Target, a DUF4189 domain-containing protein from unclassified Cyanobacteriota: MKFAMQTTKLWLASLGLMATATAVRAEPPGVFYSWRATNTDVPQCITQAEEALMAQNLTAIQADATSVAGRSEDITAVFICLDNAVSTPASTTVMIIVAGTDDEQTVAMREALKTSF

Starting minibinder: LLAAFRRFAALEDDDEAERLFFEVIYPEAKEFLSRYALVELKEYPHEHEGRLTLEALQEALPGYYSPEEIEDYDEIIANAAAEFARRARRRQ

The predicted pose of the binder on its target:
Amino acid sequence: MKFAMQTTKLWLASLGLMATATAVRAEPPGVFYSWRATNTDVPQCITQAEEALMAQNLTAIQADATSVAGRSEDITAVFICLDNAVSTPASTTVMIIVAGTDDEQTVAMREALKTSF
Amino acid sequence: LLAAFRRFAALEDDDEAERLFFEVIYPEAKEFLSRYALVELKEYPHEHEGRLTLEALQEALPGYYSPEEIEDYDEIIANAAAEFARRARRRQ
């Protein structure tokens, strides 16, 4: 299975490079972001971000100390909890980044995550 | 970061590409976006939203990308995104 997949991917990857070189240039996904100041500390910000991703039915949720990522078939979303708050010491700034192939859908997800956070 | 995206799009081994993504690409992208946000936060400390574009990145982080990276920016990102999606579908 791995060897067959590897051989197949090598051939397909070569075709993809040829198509890119001879066809219309590839178009990147749209990346939309927002941030706002919060009254959370970083661990609380992470917990709220995980809950927001789950509320929007995003899966493959993975977290580290300062970020949480989730995705669907067409969208990837990441929360970054920025410890460098602009107001009081216990504050964070939550940044939401959503990337996707359809701008309207991607912006709608950003707005939904803002609301769910 | 863009160099890592180019390597990711060119790698043939799924396991090596996955390691590159989680060990290099994601951490570097997070650091980059965090740096971008910290620059912009000084002007918009309470709330802000937008679209990440090469123009916005060049204004906020001048000199971060080489001339070659600027010229190929959209292609590099799009190829990496397409390869990521293709590998994710194959793992289903």
């Amino acid at each position: 299975m791995k060897f067959a997949m590897q051989t197949t991917k090598l051939w397909l990857a070569s075709l993809g490079l040829m198509a890119t070189a001879t066809a219309v240039r590839a178009e990147p996904p749209g990346v939309f972001y927002s941030w706002r100041a919060t009254n959370t500390d970083v661990p609380q910000c992470i917990t709220q971000a995980e809950e927001a991703l789950m509320a929007q039915n995003l899966t493959a949720i993975q977290a580290d100390a300062t970020s949480v990522a989730g995705r669907s078939e067409d969208i990837t979303a990441v929360f970054i909890c920025l410890d460098n708050a602009v107001s009081t010491p216990a504050s964070t700034t939550v940044m939401i980044i959503v990337a996707g192939t359809d701008d309207e859908q991607t912006v709608a997800m950003r707005e939904a995550l803002k609301t769910s956070f | 970061l863009l160099a890592a995206f180019r390597r990711f799009a060119a790698l043939e081994d799924d396991d090596e590409a996955e390691r590159l993504f989680f060990e290099v690409i994601y951490p570097e992208a997070k650091e980059f976006l965090s740096r971008y946000a910290l620059v912009e936060l000084k002007e918009y400390p309470h709330e802000h939203e937008g679209r990440l574009t090469l123009e916005a990145l060049q204004e906020a982080l001048p000199g971060y990308y080489s001339p070659e990276e600027i010229e190929d920016y959209d292609e590099i990102i799009a190829n990496a995104a397409a390869e990521f999606a293709r590998r994710a579908r194959r793992r289903q």

The structures and outcomes described here are unverified predictions from a model, not measurements.

## Design 1: L33V and I77L

With mutations L33V and I77L, predicted binding dropped sharply from that of the starting binder, which served as the template. Binder Leu33, in helix 2, had packed against target Ile97, and binder Ile77, in helix 4, against target Pro28. Both replacements stayed hydrophobic, yet the model found no reliable arrangement of the complex. The shorter valine may have fallen short of Ile97, but the two mutations could not be judged separately.

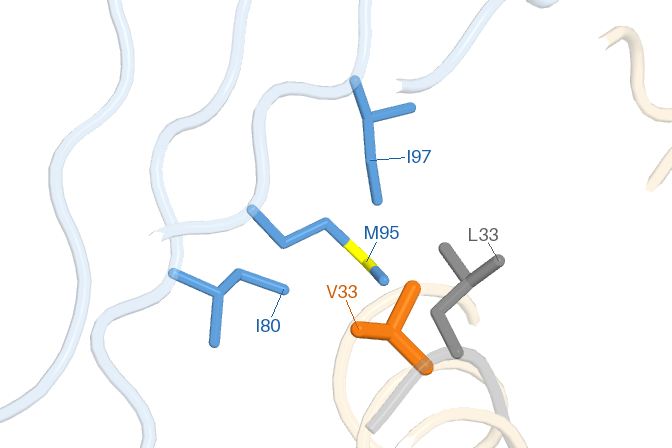
L33V beside target Ile80, Met95 and Ile97, with the old side chain gray, the new one orange and target residues blue. Throughout, dashed lines are the polar contacts of just the one model drawn; the discussion ignores those that don't recur across predictions.

## Design 2: E49K and R51F

E49K and R51F sent predicted affinity far down, leaving no dependable pose. Both sat in the binder's strand, where Glu49 had formed salt bridges with target Arg110 and Lys114, and Arg51 with target Asp103. Lysine would face two positive charges, and phenylalanine cannot pair with aspartate, so lost charge complementarity was a plausible cause.

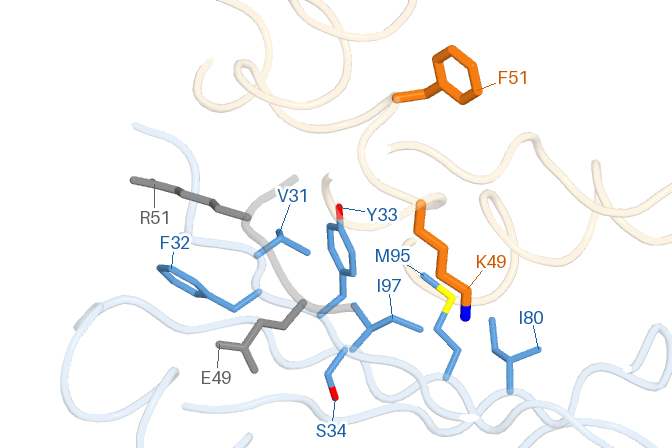
E49K and R51F overlaid on the template pose, near target Phe32, Tyr33 and Ser34.

## Design 3: Y36F and G50P

Modelling Y36F with G50P suggested much poorer binding, and the binder could not be placed with confidence. Its Tyr36, in helix 2, had packed against and hydrogen-bonded to target Tyr33, while its Gly50 paired with that same residue backbone to backbone. Phenylalanine only removes a hydroxyl. Proline lacks the amide hydrogen used in strand pairing and restricts the backbone, making it the stronger suspect.

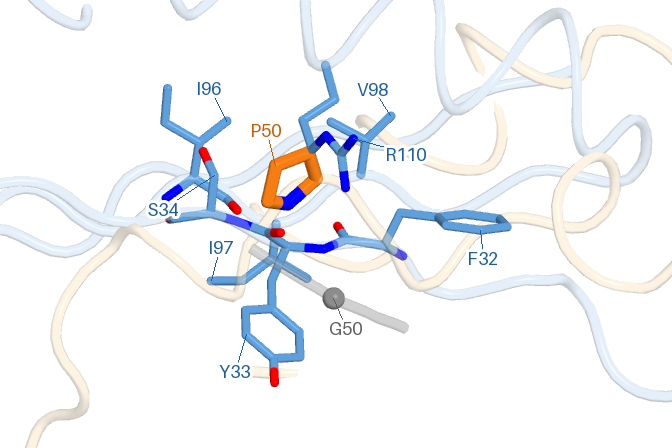
G50P overlaid on the template pose, near target Phe32, Tyr33, Ser34 and Arg110.

## Design 4: L38H and G50L

L38H and G50L together were likely to be very detrimental to binding, and gave no credible complex. Binder Leu38, in helix 2, had no consistent contact with the target. Leucine at binder position 50 could in principle keep the backbone bond to target Tyr33, so this pointed to a need for glycine's small size or flexibility. Histidine might also have disturbed the binder's own fold.

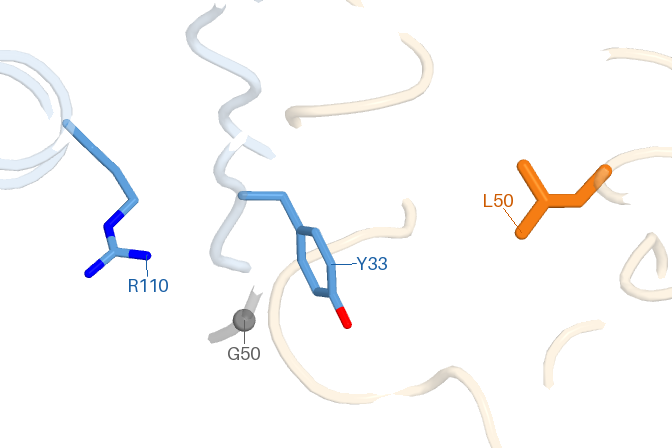
G50L overlaid on the template pose, beside target Tyr33 and Arg110.

## Design 5: S34T and Y44F

Given S34T and Y44F, expected binding fell steeply, with no settled pose. Binder Ser34, in helix 2, had only grazed target Ile80 and Leu82. Binder Tyr44, in a loop, had a backbone hydrogen bond with target Trp35. Threonine is less comfortable in a helix and phenylalanine lacks a hydroxyl, but these contacts did not explain so large a loss.

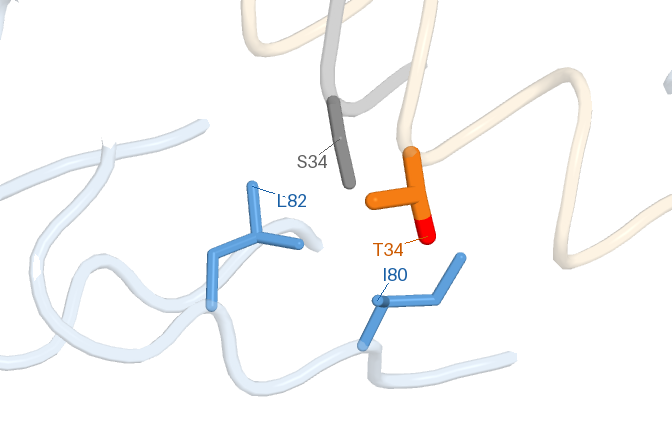
S34T beside target Ile80 and Leu82.

## Design 6: A37R and E40L

Predicted affinity went down for A37R with E40L, both in helix 2. Binder Ala37 had nestled against target Trp35 and Met95, whereas arginine reached only Trp35. Leucine at position 40 packed on Trp35 as glutamate had.

The binder moved, gaining a hydrogen bond from its Arg51 to the backbone of target Pro28. It lost the bond from its Tyr44 to Trp35, and its Asp74 and Ile77 left Pro28. A long, charged side chain may have been a poor fit for alanine's snug hydrophobic site.

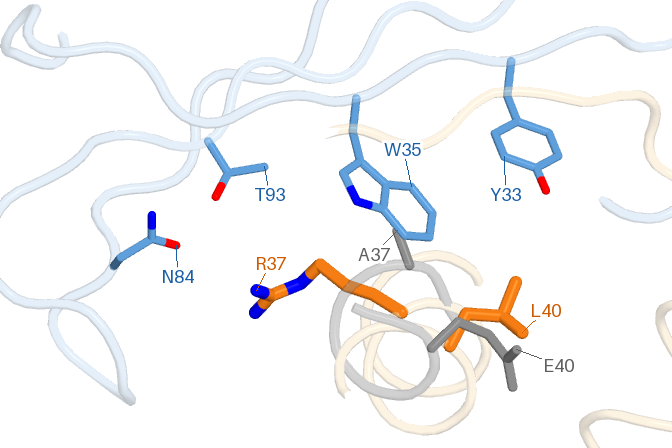
A37R and E40L near target Tyr33, Trp35, Asn84 and Thr93, with the template overlaid on the new pose.

## Design 7: G50W and R90D

The calculation for G50W with R90D pointed to far weaker binding and yielded no trustworthy pose. Binder Arg90, in helix 4, had made no lasting target contact, whereas binder Gly50 had paired with target Tyr33. Tryptophan probably crowded that pairing. Proline, leucine and tryptophan had now all fared badly here, suggesting a need for glycine, although each came with a second mutation.

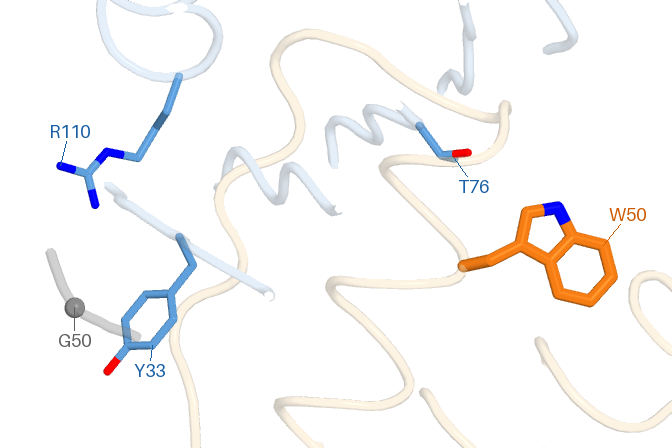
G50W overlaid on the template pose, near target Tyr33, Thr76 and Arg110.

## Design 8: Y26E and L33N

Relative to the template, Y26E with L33N was predicted to harm binding severely, and the complex was left uncertain. In helix 2, binder Tyr26 had hydrogen-bonded to target Ser67 and rested on target Ala69 and Val78, while binder Leu33 covered target Ile97. Putting polar groups against these nonpolar residues would likely cost both packing and favorable contacts with water.

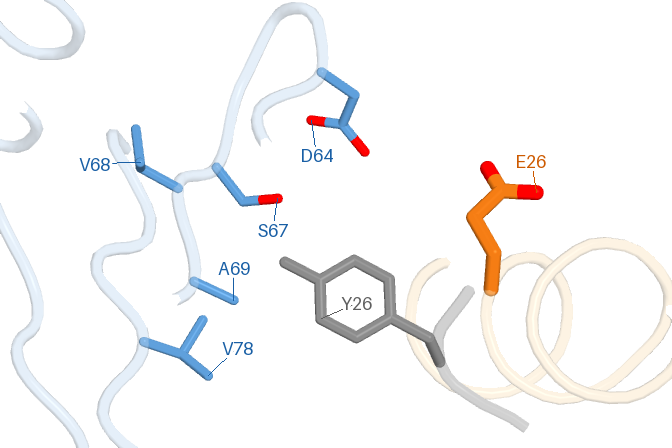
Y26E overlaid on the template pose, near target Asp64, Ser67, Ala69 and Val78.

## Design 9: E12Q and L52K

Computed binding dropped heavily with E12Q and L52K, and no convincing pose emerged. Binder Glu12 lay in a loop without a stable target contact. Binder Leu52, just past the strand, had both paired with the backbone of target Val31 and packed against it. Lysine seemed the likelier problem, since it brought a charge to that hydrophobic contact.

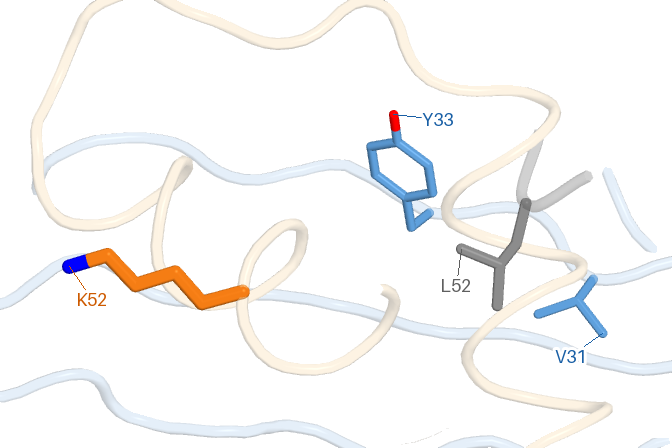
L52K overlaid on the template pose, beside target Val31 and Tyr33.

## Design 10: Y26F and Y36F

With Y26F and Y36F, predicted affinity went far up, and this design became the template. Each helix 2 ring gave up a hydrogen bond but still packed against the target. Binder Phe26 lay on target Ser67 and Val78, though no longer on Ala69, and binder Phe36 stayed on target Tyr33.

The binder settled into a different position. Its Glu18 gained a salt bridge with target Arg71, its Lys30 a hydrogen bond to target Ser67, and its Leu52 packing against target Tyr33. Meanwhile its Asp74, Ile77 and Ala78 left target Pro28.

A partly buried hydroxyl can cost more in lost hydration than its hydrogen bond repays, which may explain the gain, though neither mutation could be credited alone. The presence of Y36F here also strengthened the case against G50P in design 3.

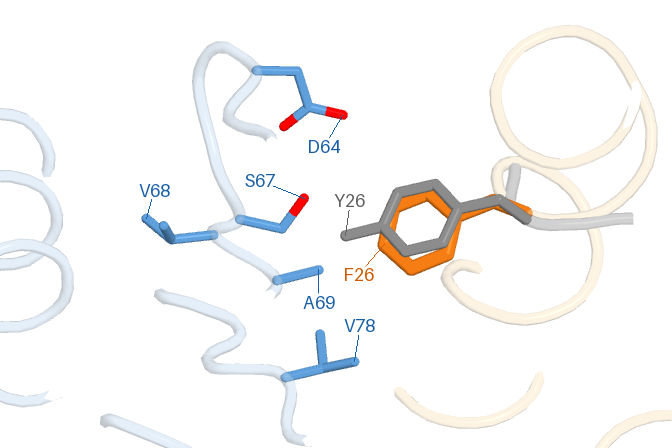
Y26F near target Asp64, Ser67, Ala69 and Val78.

## Design 11: E18R and L33F

Modelling E18R and L33F, both in helix 2, suggested much poorer binding than the new template. Binder Glu18 had hydrogen-bonded to target Gln62 and paired with target Arg71. Arginine instead lay against target Ala60, with its positive charge close to Arg71. Binder Phe33 kept leucine's contact with target Ile97 and added target Met95.

The pose changed, separating binder Leu41, Ala82 and Phe84 from target Thr93, Pro29 and Arg71, respectively. Charge repulsion was a likely contributor, and the larger ring may also have pushed the helix aside.

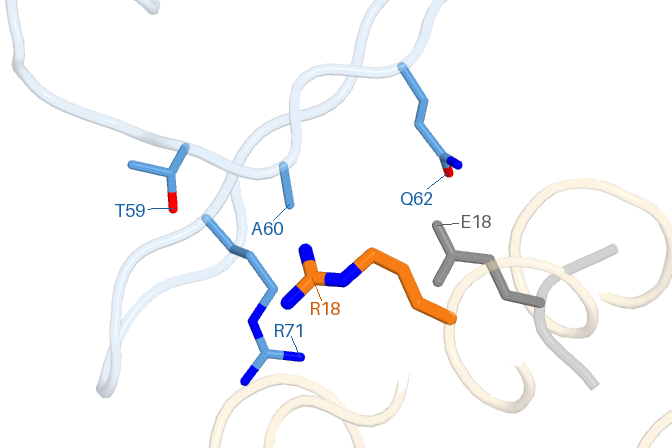
E18R near target Thr59, Ala60, Gln62 and Arg71.

## Design 12: E49G and A82E

E49G with A82E was likely detrimental to binding. Binder Gly49 only brushed target Tyr33, Ser34 and Arg110, forfeiting glutamate's salt bridges to target Arg110 and Lys114. Neighboring binder Gly50 also lost a backbone hydrogen bond to Arg110. In helix 4, binder Glu82 still touched target Pro29, as alanine had, but brought a negative charge near target Glu27. Either change could account for the decline, even though glycine removed a close like charge from beside target Glu111.

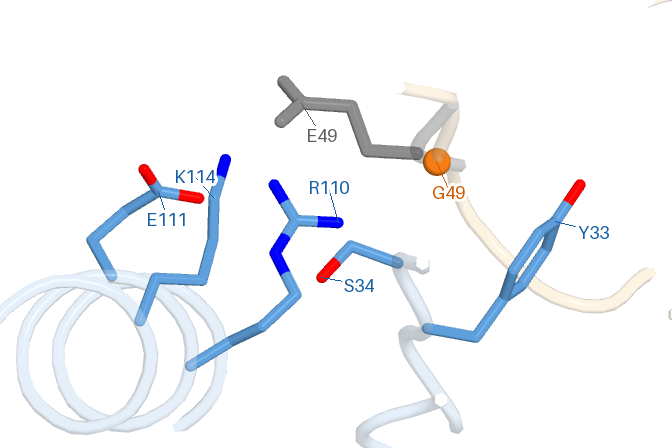
E49G near target Ser34, Arg110, Glu111 and Lys114.

## Design 13: E49L and I77V

Predicted binding fell sharply given E49L and I77V, and the model could not seat the binder reliably. Leucine could not replace the salt bridges from binder Glu49 to target Arg110 and Lys114. Valine shortened binder Ile77, which in this template packed against target Val31. Designs with lysine, glycine and leucine at position 49 had all lost ground, consistent with a preference for an acid, though none isolated it.

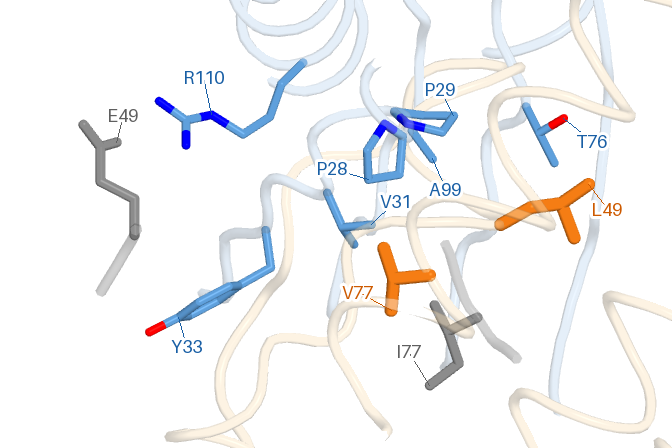
E49L and I77V overlaid on the template pose, near target Pro28, Val31, Tyr33 and Arg110.

## Design 14: A37V and L52W

For A37V with L52W, computed affinity was far down, with no well-defined complex. Binder Ala37 had fitted against target Trp35 and Met95, and binder Leu52 against target Val31 and Tyr33. Both replacements were hydrophobic but larger, so crowding was a reasonable explanation. That would also fit the decline seen with arginine at position 37.

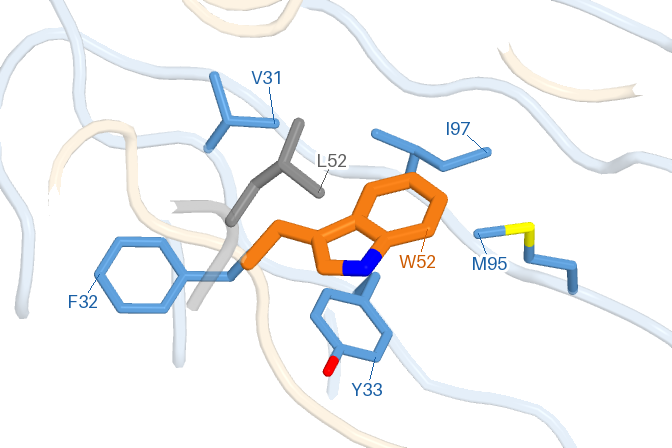
L52W overlaid on the template pose, near target Val31, Tyr33, Met95 and Ile97.

## Design 15: L33K and A88V

The model suggested much weaker binding for L33K with A88V and offered no secure pose. Lysine put a charge where binder Leu33 had met target Ile97. Valine enlarged binder Ala88, which touched target Glu73 from helix 4. Valine, asparagine, phenylalanine and lysine at position 33 had each accompanied a large loss, hinting that both leucine's shape and its nonpolar character mattered, although the partner mutations left this unproven.

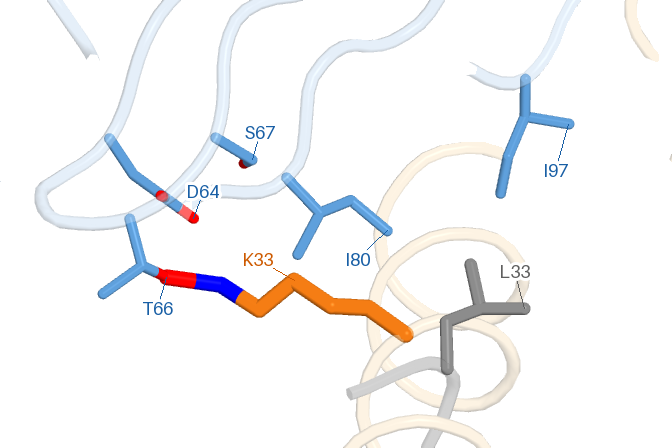
L33K near target Asp64, Ser67, Ile80 and Ile97.

## Design 16: A80V and A82P

A80V with A82P was predicted to benefit binding, and both mutations were kept. In helix 4, binder Ala80 had made no regular target contact, and valine just reached target Thr76. Binder Ala82 had packed on target Pro29, whereas proline only skimmed Pro29 and target Thr101.

The clearer gains lay elsewhere: binder Ala81 packed against target Gly100, and binder Arg89 formed a salt bridge with target Glu73. Proline tends to bend a helix, so the pair may have adjusted how helix 4 met the target, but their separate effects were unknown.

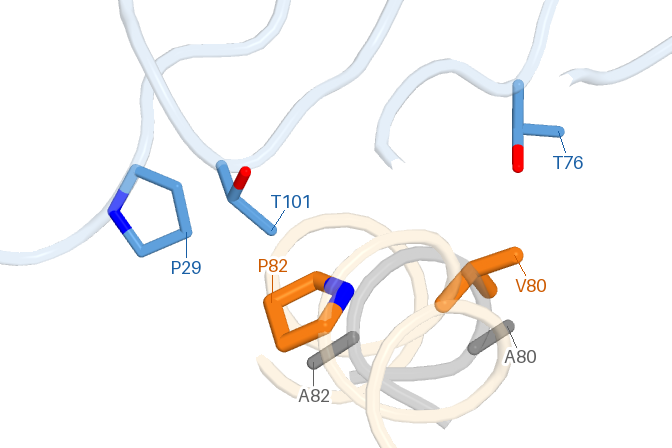
A80V and A82P near target Pro29, Thr76 and Thr101.

## What the target wants from a binder

Design 16 was the best overall, carrying Y26F, Y36F, A80V and A82P. It had a confidently modelled interface and was predicted to bind far better than the starting binder.

Final sequence: LLAAFRRFAALEDDDEAERLFFEVIFPEAKEFLSRFALVELKEYPHEHEGRLTLEALQEALPGYYSPEEIEDYDEIIANVAPEFARRARRRQ

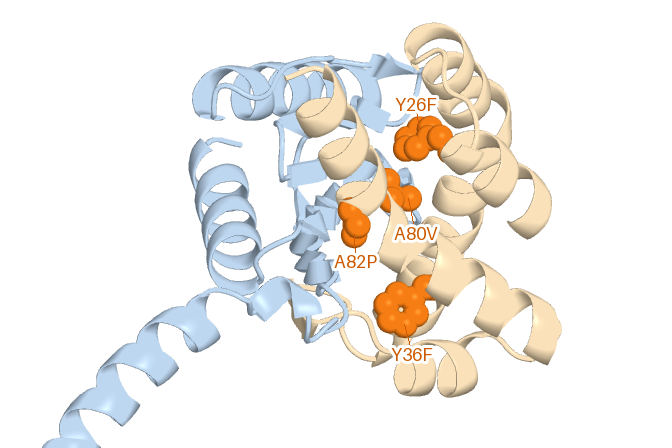
The final complex, with the target pale blue, the binder pale orange and side chains that differ from the start as orange spheres.

The predictions favor a binder that pairs its backbone with the target's strand from Val31 to Ala37, using binder His46, His48, Gly50 and Leu52. Position 50 appears to need glycine, and position 52 a moderately sized hydrophobic side chain.

Along helix 2, they favor closely fitted nonpolar groups: phenylalanines at 26 and 36 against target Val78 and Tyr33, leucine at 33 against target Ile97, and a small alanine at 37 against target Trp35 and Met95.

Around that core, they favor complementary charges. Binder Glu18 meets target Arg71, binder Lys30 meets target Asp64, binder Glu49 meets target Arg110 and Lys114, and binder Arg89 meets target Glu73 and Asp74. Helix 4 also contributes packing from Ile77, Ala81 and Phe84.

The changes to avoid are proline or bulk at 50, larger side chains at 37 and 52, polar or charged groups at 26, 33 and 52, resizing Leu33, and removing the acids at 18 and 49. Because every design changed two residues, each of these preferences remains an inference from paired mutations.